Engineer: The target is a DUF4261 domain-containing protein from Pseudomonadota: MEETAKHQAHILLVVMPLGETDATPVDVMALYSKLACAALADENSIGIYTSGTVFAPDFYRDVCSSLHESELPIPAWIFIGLYGSEEGNSAYTIGLEQFNKMELEILNSEHEPADLHAFLCNICDYLISQNITLQDGETIGFSTEEKLSITRSPAVAGVAEETLKIDY

The starting nanobody, numbered sequentially along its chain, is: QVQLAETGGGLVQPGGARTLSCAASESLDSFYALGWYRQAPGKPRELVAEIARNGLIRYGDSLKGRFTISRDNAANTVNLQMNNLAPEDTALYYCNAQIHEVGGREEYWGQGTQVTVSS

Analyst: All structures and binding outcomes here are computed predictions, not measurements.

Engineer: What happens with Leu56 to Val? That CDR2 leucine rests against the target's Ile123, Tyr126, Ile140 and Phe142.

Analyst: Computed binding is essentially unchanged, so the starting design stays. Valine reaches the same hydrophobic patch, which seems to accept a smaller branched side chain.

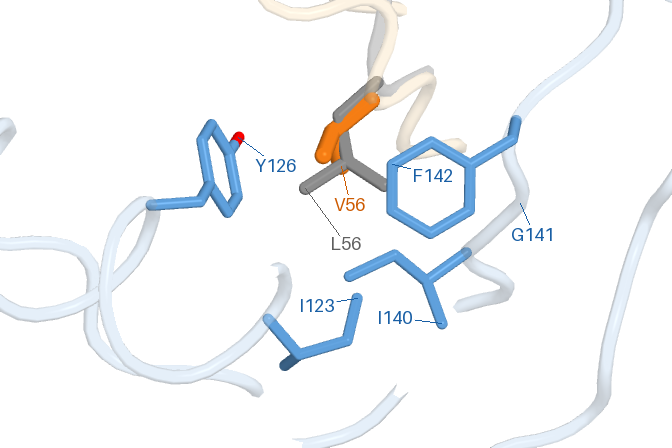
Leu56 to Val beside Ile123, Tyr126, Ile140 and Phe142, with the old side chain gray, the new one orange and target residues blue. Dashes in these pictures mark polar contacts in a single prediction; only those that persist from model to model count as bonds in the text.

Engineer: How about Arg58 to Asp with Tyr59 to His, both in CDR2? On the target, Arg58 hydrogen-bonds to Tyr126, touches Ile132 and forms a salt bridge with Glu138. Tyr59 pairs its backbone with Thr139 and lies against Lys147.

Analyst: Computed binding goes down sharply, and the model finds no reliable placement for this mutant. Aspartate would put a negative charge near the target's Glu138, a plausible cause, though the histidine may contribute.

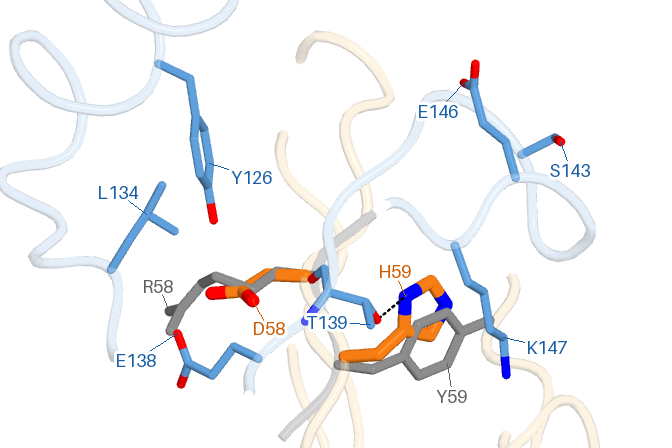
Arg58 to Asp and Tyr59 to His, near the target's Tyr126, Glu138, Thr139 and Lys147.

Engineer: Take Tyr32 to Leu with Leu56 to Ile. Tyr32, in CDR1, leans on the target's Gln130, and Leu56 sits on the hydrophobic patch.

Analyst: This mutant is more likely to bind, by the model, and becomes the best design so far. Ile56 keeps the leucine's partners, Leu32 only grazes Gln130, and the binder's His100 loses contact with the target's Ser129. These contacts don't explain the gain, and neither replacement can be credited alone.

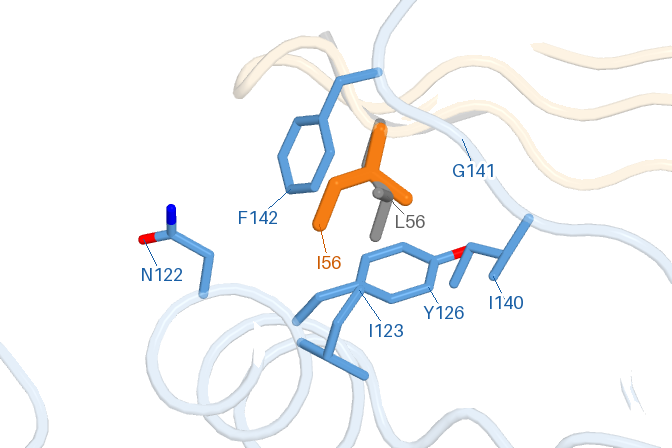
Leu56 to Ile, with the target's Ile123, Tyr126, Ile140 and Phe142.

Engineer: On that design, what about Asn54 to Ser with Arg58 to Phe? Asn54, in CDR2, brushes the target's Asn122 and Tyr126, while Arg58 holds Tyr126 and Glu138.

Analyst: Computed binding drops steeply against the best design so far, and no dependable docked structure emerges. Phenylalanine can supply neither arginine's salt bridge nor its side-chain hydrogen bond, making it the likelier culprit.

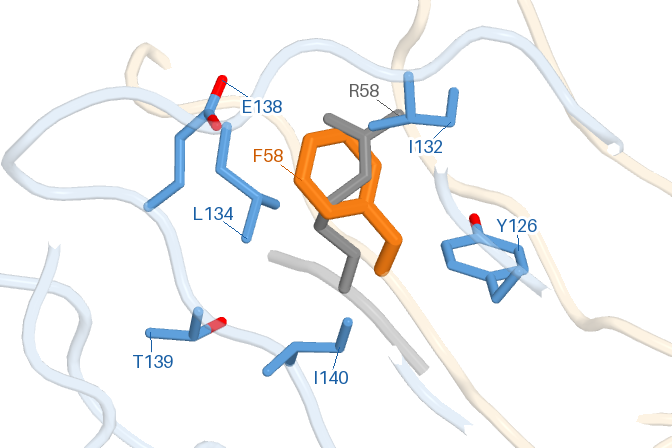
Arg58 to Phe, near the target's Tyr126, Ile132 and Glu138.

Engineer: And His100 to Tyr? This CDR3 histidine now has no consistent contact with the target.

Analyst: The mutant is about as likely to bind, by the model, and isn't kept. Tyrosine just skims the target's Ser129, apparently too lightly to matter.

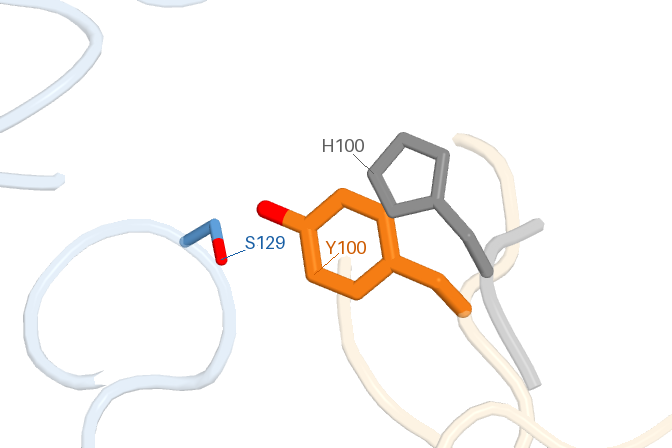
His100 to Tyr, beside the target's Ser129.

Engineer: Consider Asn54 to Arg with Arg58 to Lys. Asn54 lightly touches the target's Asn122 and Tyr126, and Arg58 engages Tyr126, Ile132 and Glu138.

Analyst: By the model, this mutant is far less likely to bind. Arg54 gains a salt bridge to the target's Asp125. Lys58 keeps the bridge to Glu138, touches Ile132 and Leu134, and hydrogen-bonds to the Thr133 backbone, but loses the bond to Tyr126. Positive charge alone may be insufficient, since arginine's broad tip can serve both partners at once. Arg54 could also be a burden.

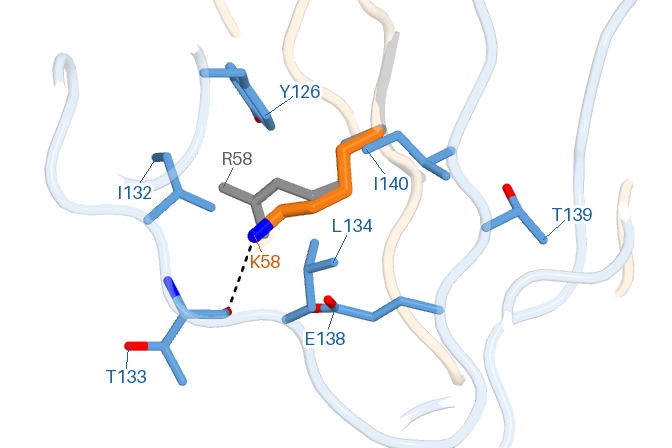
Arg58 to Lys, among the target's Tyr126, Ile132, Thr133, Leu134 and Glu138.

Engineer: What does Ile56 to Leu with Arg58 to Ile do? Ile56 covers the hydrophobic patch, and Arg58 links the target's Tyr126 and Glu138.

Analyst: Computed binding goes down heavily, with no trustworthy arrangement of the complex. Leucine at 56 sat well enough in the starting design, so suspicion falls mainly on Ile58, which is short and cannot make arginine's polar contacts.

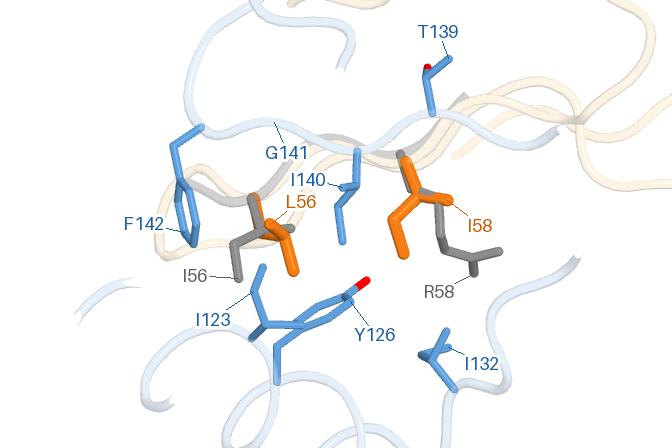
Arg58 to Ile and Ile56 to Leu, near the target's Tyr126, Ile132, Ile140 and Phe142.

Engineer: How does Leu32 to Ile fare? The leucine only grazes the target's Gln130.

Analyst: Computed binding holds level, and Leu32 stays. Isoleucine makes the same faint contact, so the position of the branch seems unimportant here.

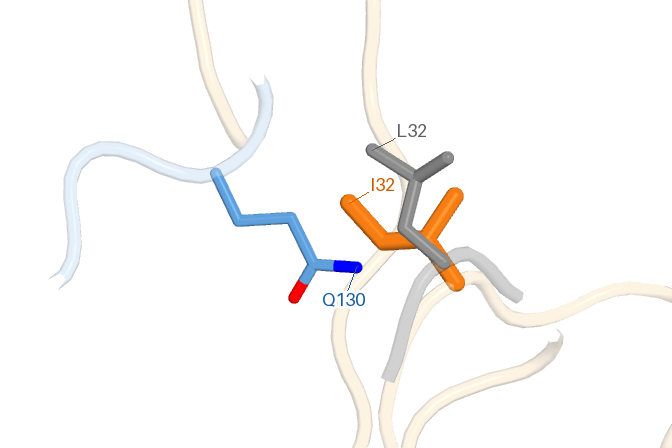
Leu32 to Ile, beside the target's Gln130.

Engineer: What about Gly55 to Val? This CDR2 glycine makes glancing contact with the target's Gly141, Phe142 and Ser143.

Analyst: There is no real change in computed binding, so glycine remains. Valine touches the same residues just as lightly, suggesting room for a side chain but little for it to grip.

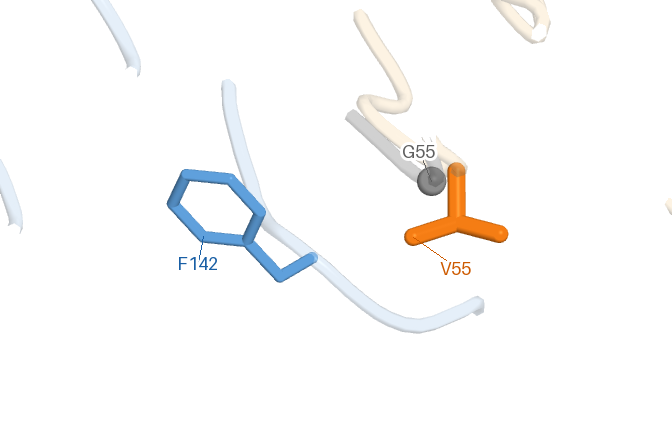
Gly55 to Val, near the target's Phe142.

Engineer: Suppose we pair Ile57 to Gln with Tyr59 to Gln. In CDR2, Ile57 shares a backbone hydrogen bond with the target's Gly141 and rests on Ser143 and Thr144. Tyr59 pairs with Thr139, touches Lys147 and, in this design, hydrogen-bonds to the Thr144 backbone.

Analyst: The mutant is less likely to bind, by the model. The binder shifts, keeping its backbone pairing and the Lys147 contact, but the packing at 57 and the bond from 59 to Thr144 disappear. These side chains probably steady the pairing, though their separate shares are unknown.

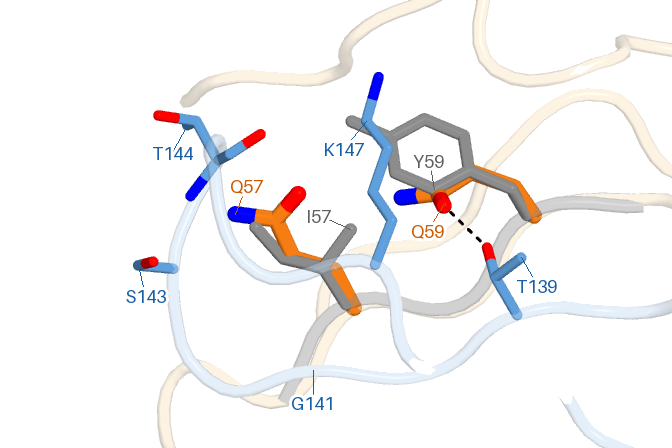
Ile57 to Gln and Tyr59 to Gln, along the target's Thr139, Gly141, Ser143, Thr144 and Lys147.

Engineer: And His100 to Tyr with Arg105 to Tyr, both in CDR3? His100 has no stable partner, while Arg105 hydrogen-bonds to the backbone of the target's Gln130.

Analyst: Computed binding goes down. Neither tyrosine settles against the target, and the binder's Tyr59 loses its bond to the target's Thr144. Since Tyr100 alone made little difference, losing Arg105 and its reach to Gln130 is the likelier cause.

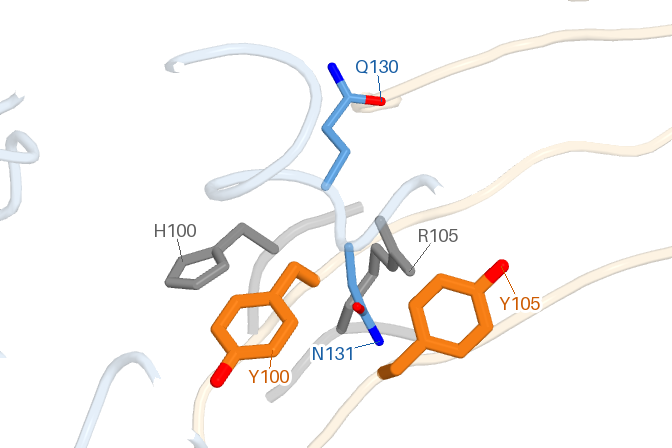
Arg105 to Tyr and His100 to Tyr, near the target's Gln130 and Asn131.

Engineer: What comes of Gln98 to Arg? This CDR3 glutamine makes no lasting contact with the target.

Analyst: Computed binding goes up, and this mutant is now the best design so far. Arg98 hydrogen-bonds to the target's Gln130. The longer side chain probably spans a gap that glutamine could not, adding an anchor outside CDR2.

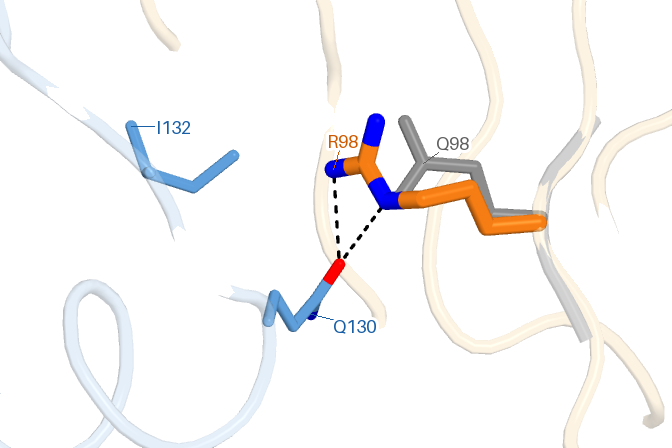
Gln98 to Arg, with the target's Gln130 and Ile132.

Engineer: From there, what about Glu50 to Thr with Arg98 to His? Glu50, in CDR2, hydrogen-bonds to the target's Tyr126, and Arg98 to its Gln130.

Analyst: This mutant is much less likely to bind, by the model. The binder repositions, with Thr50 grazing the target's Phe142 and Ser143, and His98 lying on those residues and Gly141. Its Ile56 also leaves the target's Ile123. Both new side chains are shorter, and losing the two anchors together plausibly lets the binder slip.

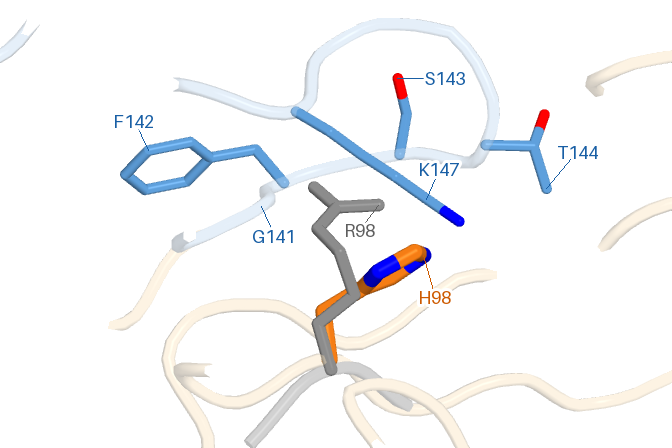
Arg98 to His, with the old binder laid onto the new pose, near the target's Gly141, Phe142 and Ser143.

Engineer: How about Ile57 to His alone? The isoleucine pairs with the target's Gly141 and lies against Ser143 and Thr144.

Analyst: Computed binding stays about the same, so Ile57 is retained. Histidine preserves both the backbone bond and the packing, which suggests this position can take a polar ring if it covers the same surface.

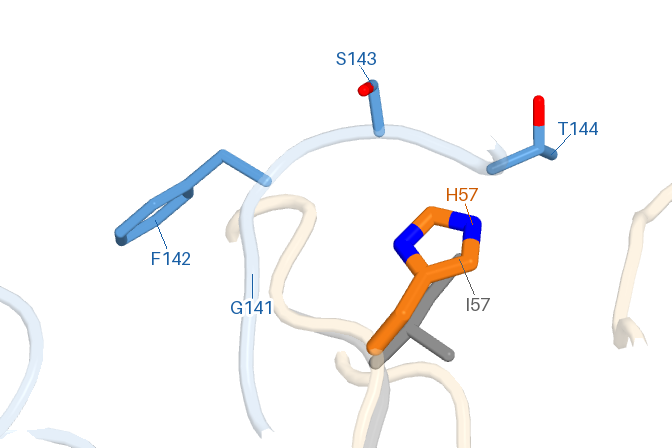
Ile57 to His, beside the target's Gly141, Ser143 and Thr144.

Engineer: And Asn54 to Leu? The asparagine now skims the target's Asn122, Tyr126 and Phe142.

Analyst: By the model, the mutant is no more or less likely to bind, and Asn54 stays. Leucine settles against Asn122 while the binder's Ile56 loses touch with the target's Ile123, so the changes may cancel.

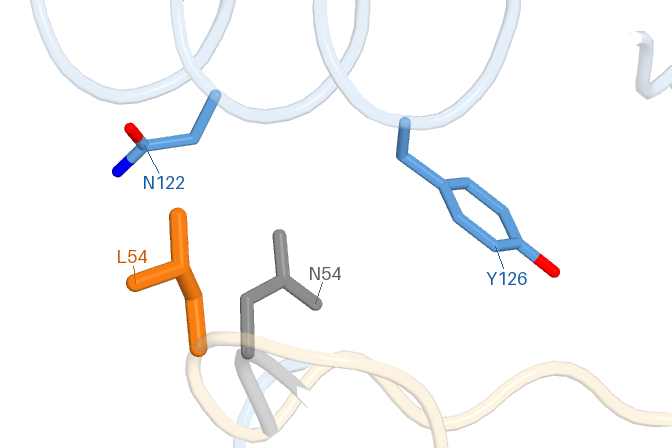
Asn54 to Leu, near the target's Asn122 and Tyr126.

Engineer: What about Gly55 to Ser with Arg58 to Gln? Gly55 brushes the target's Gly141 and Phe142, and Arg58 contacts Tyr126, Ile132 and Glu138.

Analyst: Computed binding falls a long way. Ser55 makes only faint contact. Gln58 hydrogen-bonds to Tyr126 and Glu138 and touches Leu134, but being neutral it forms no salt bridge. Position 55 tolerated valine earlier, so the missing charge is the better suspect. Together with the lysine mutant, this suggests that 58 needs both the charge and the bond to Tyr126.

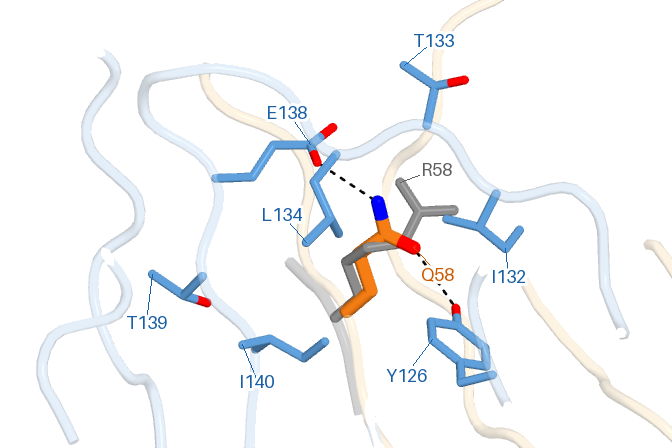
Arg58 to Gln, among the target's Tyr126, Ile132, Leu134 and Glu138.

Engineer: Which design comes out best overall?

Analyst: The one carrying Tyr32 to Leu, Leu56 to Ile and Gln98 to Arg. It is far more likely to bind than the start, by the model, though confidence in its predicted interface is only moderate. Its sequence is: QVQLAETGGGLVQPGGARTLSCAASESLDSFLALGWYRQAPGKPRELVAEIARNGIIRYGDSLKGRFTISRDNAANTVNLQMNNLAPEDTALYYCNARIHEVGGREEYWGQGTQVTVSS

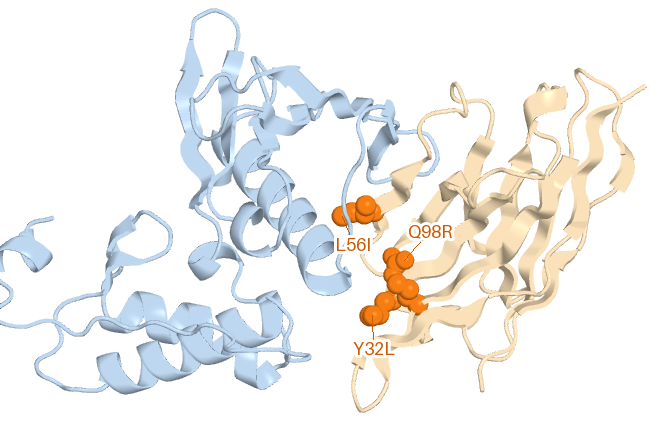
The final complex, with the target pale blue, the binder pale orange and side chains that differ from the start as orange spheres.

Engineer: So what does this target want from a binder?

Analyst: The predictions favor a CDR2 whose backbone at 57 and 59 pairs with the target's strand at Gly141 and Thr139. Beside that, they favor a branched hydrophobic residue at 56 for the target's Ile123, Tyr126, Ile140 and Phe142, isoleucine or histidine at 57, and tyrosine at 59.

The target's Tyr126 appears to want polar partners from the binder's Glu50 and Arg58, with that arginine also countering the target's Glu138. Every mutant lacking Arg58 fares far worse in prediction, although each carries a second replacement. Around the target's Gln130, the predictions favor arginines at 98 and 105, plus leucine or isoleucine at 32. In the final model, the backbone of Leu32 hydrogen-bonds to that glutamine.

The single replacements tried at 54, 55 and 100 offer no predicted gain. The predictions argue against replacing Arg58, even with lysine, against glutamines at both 57 and 59, against tyrosine at 105, and against shortening 50 and 98 together.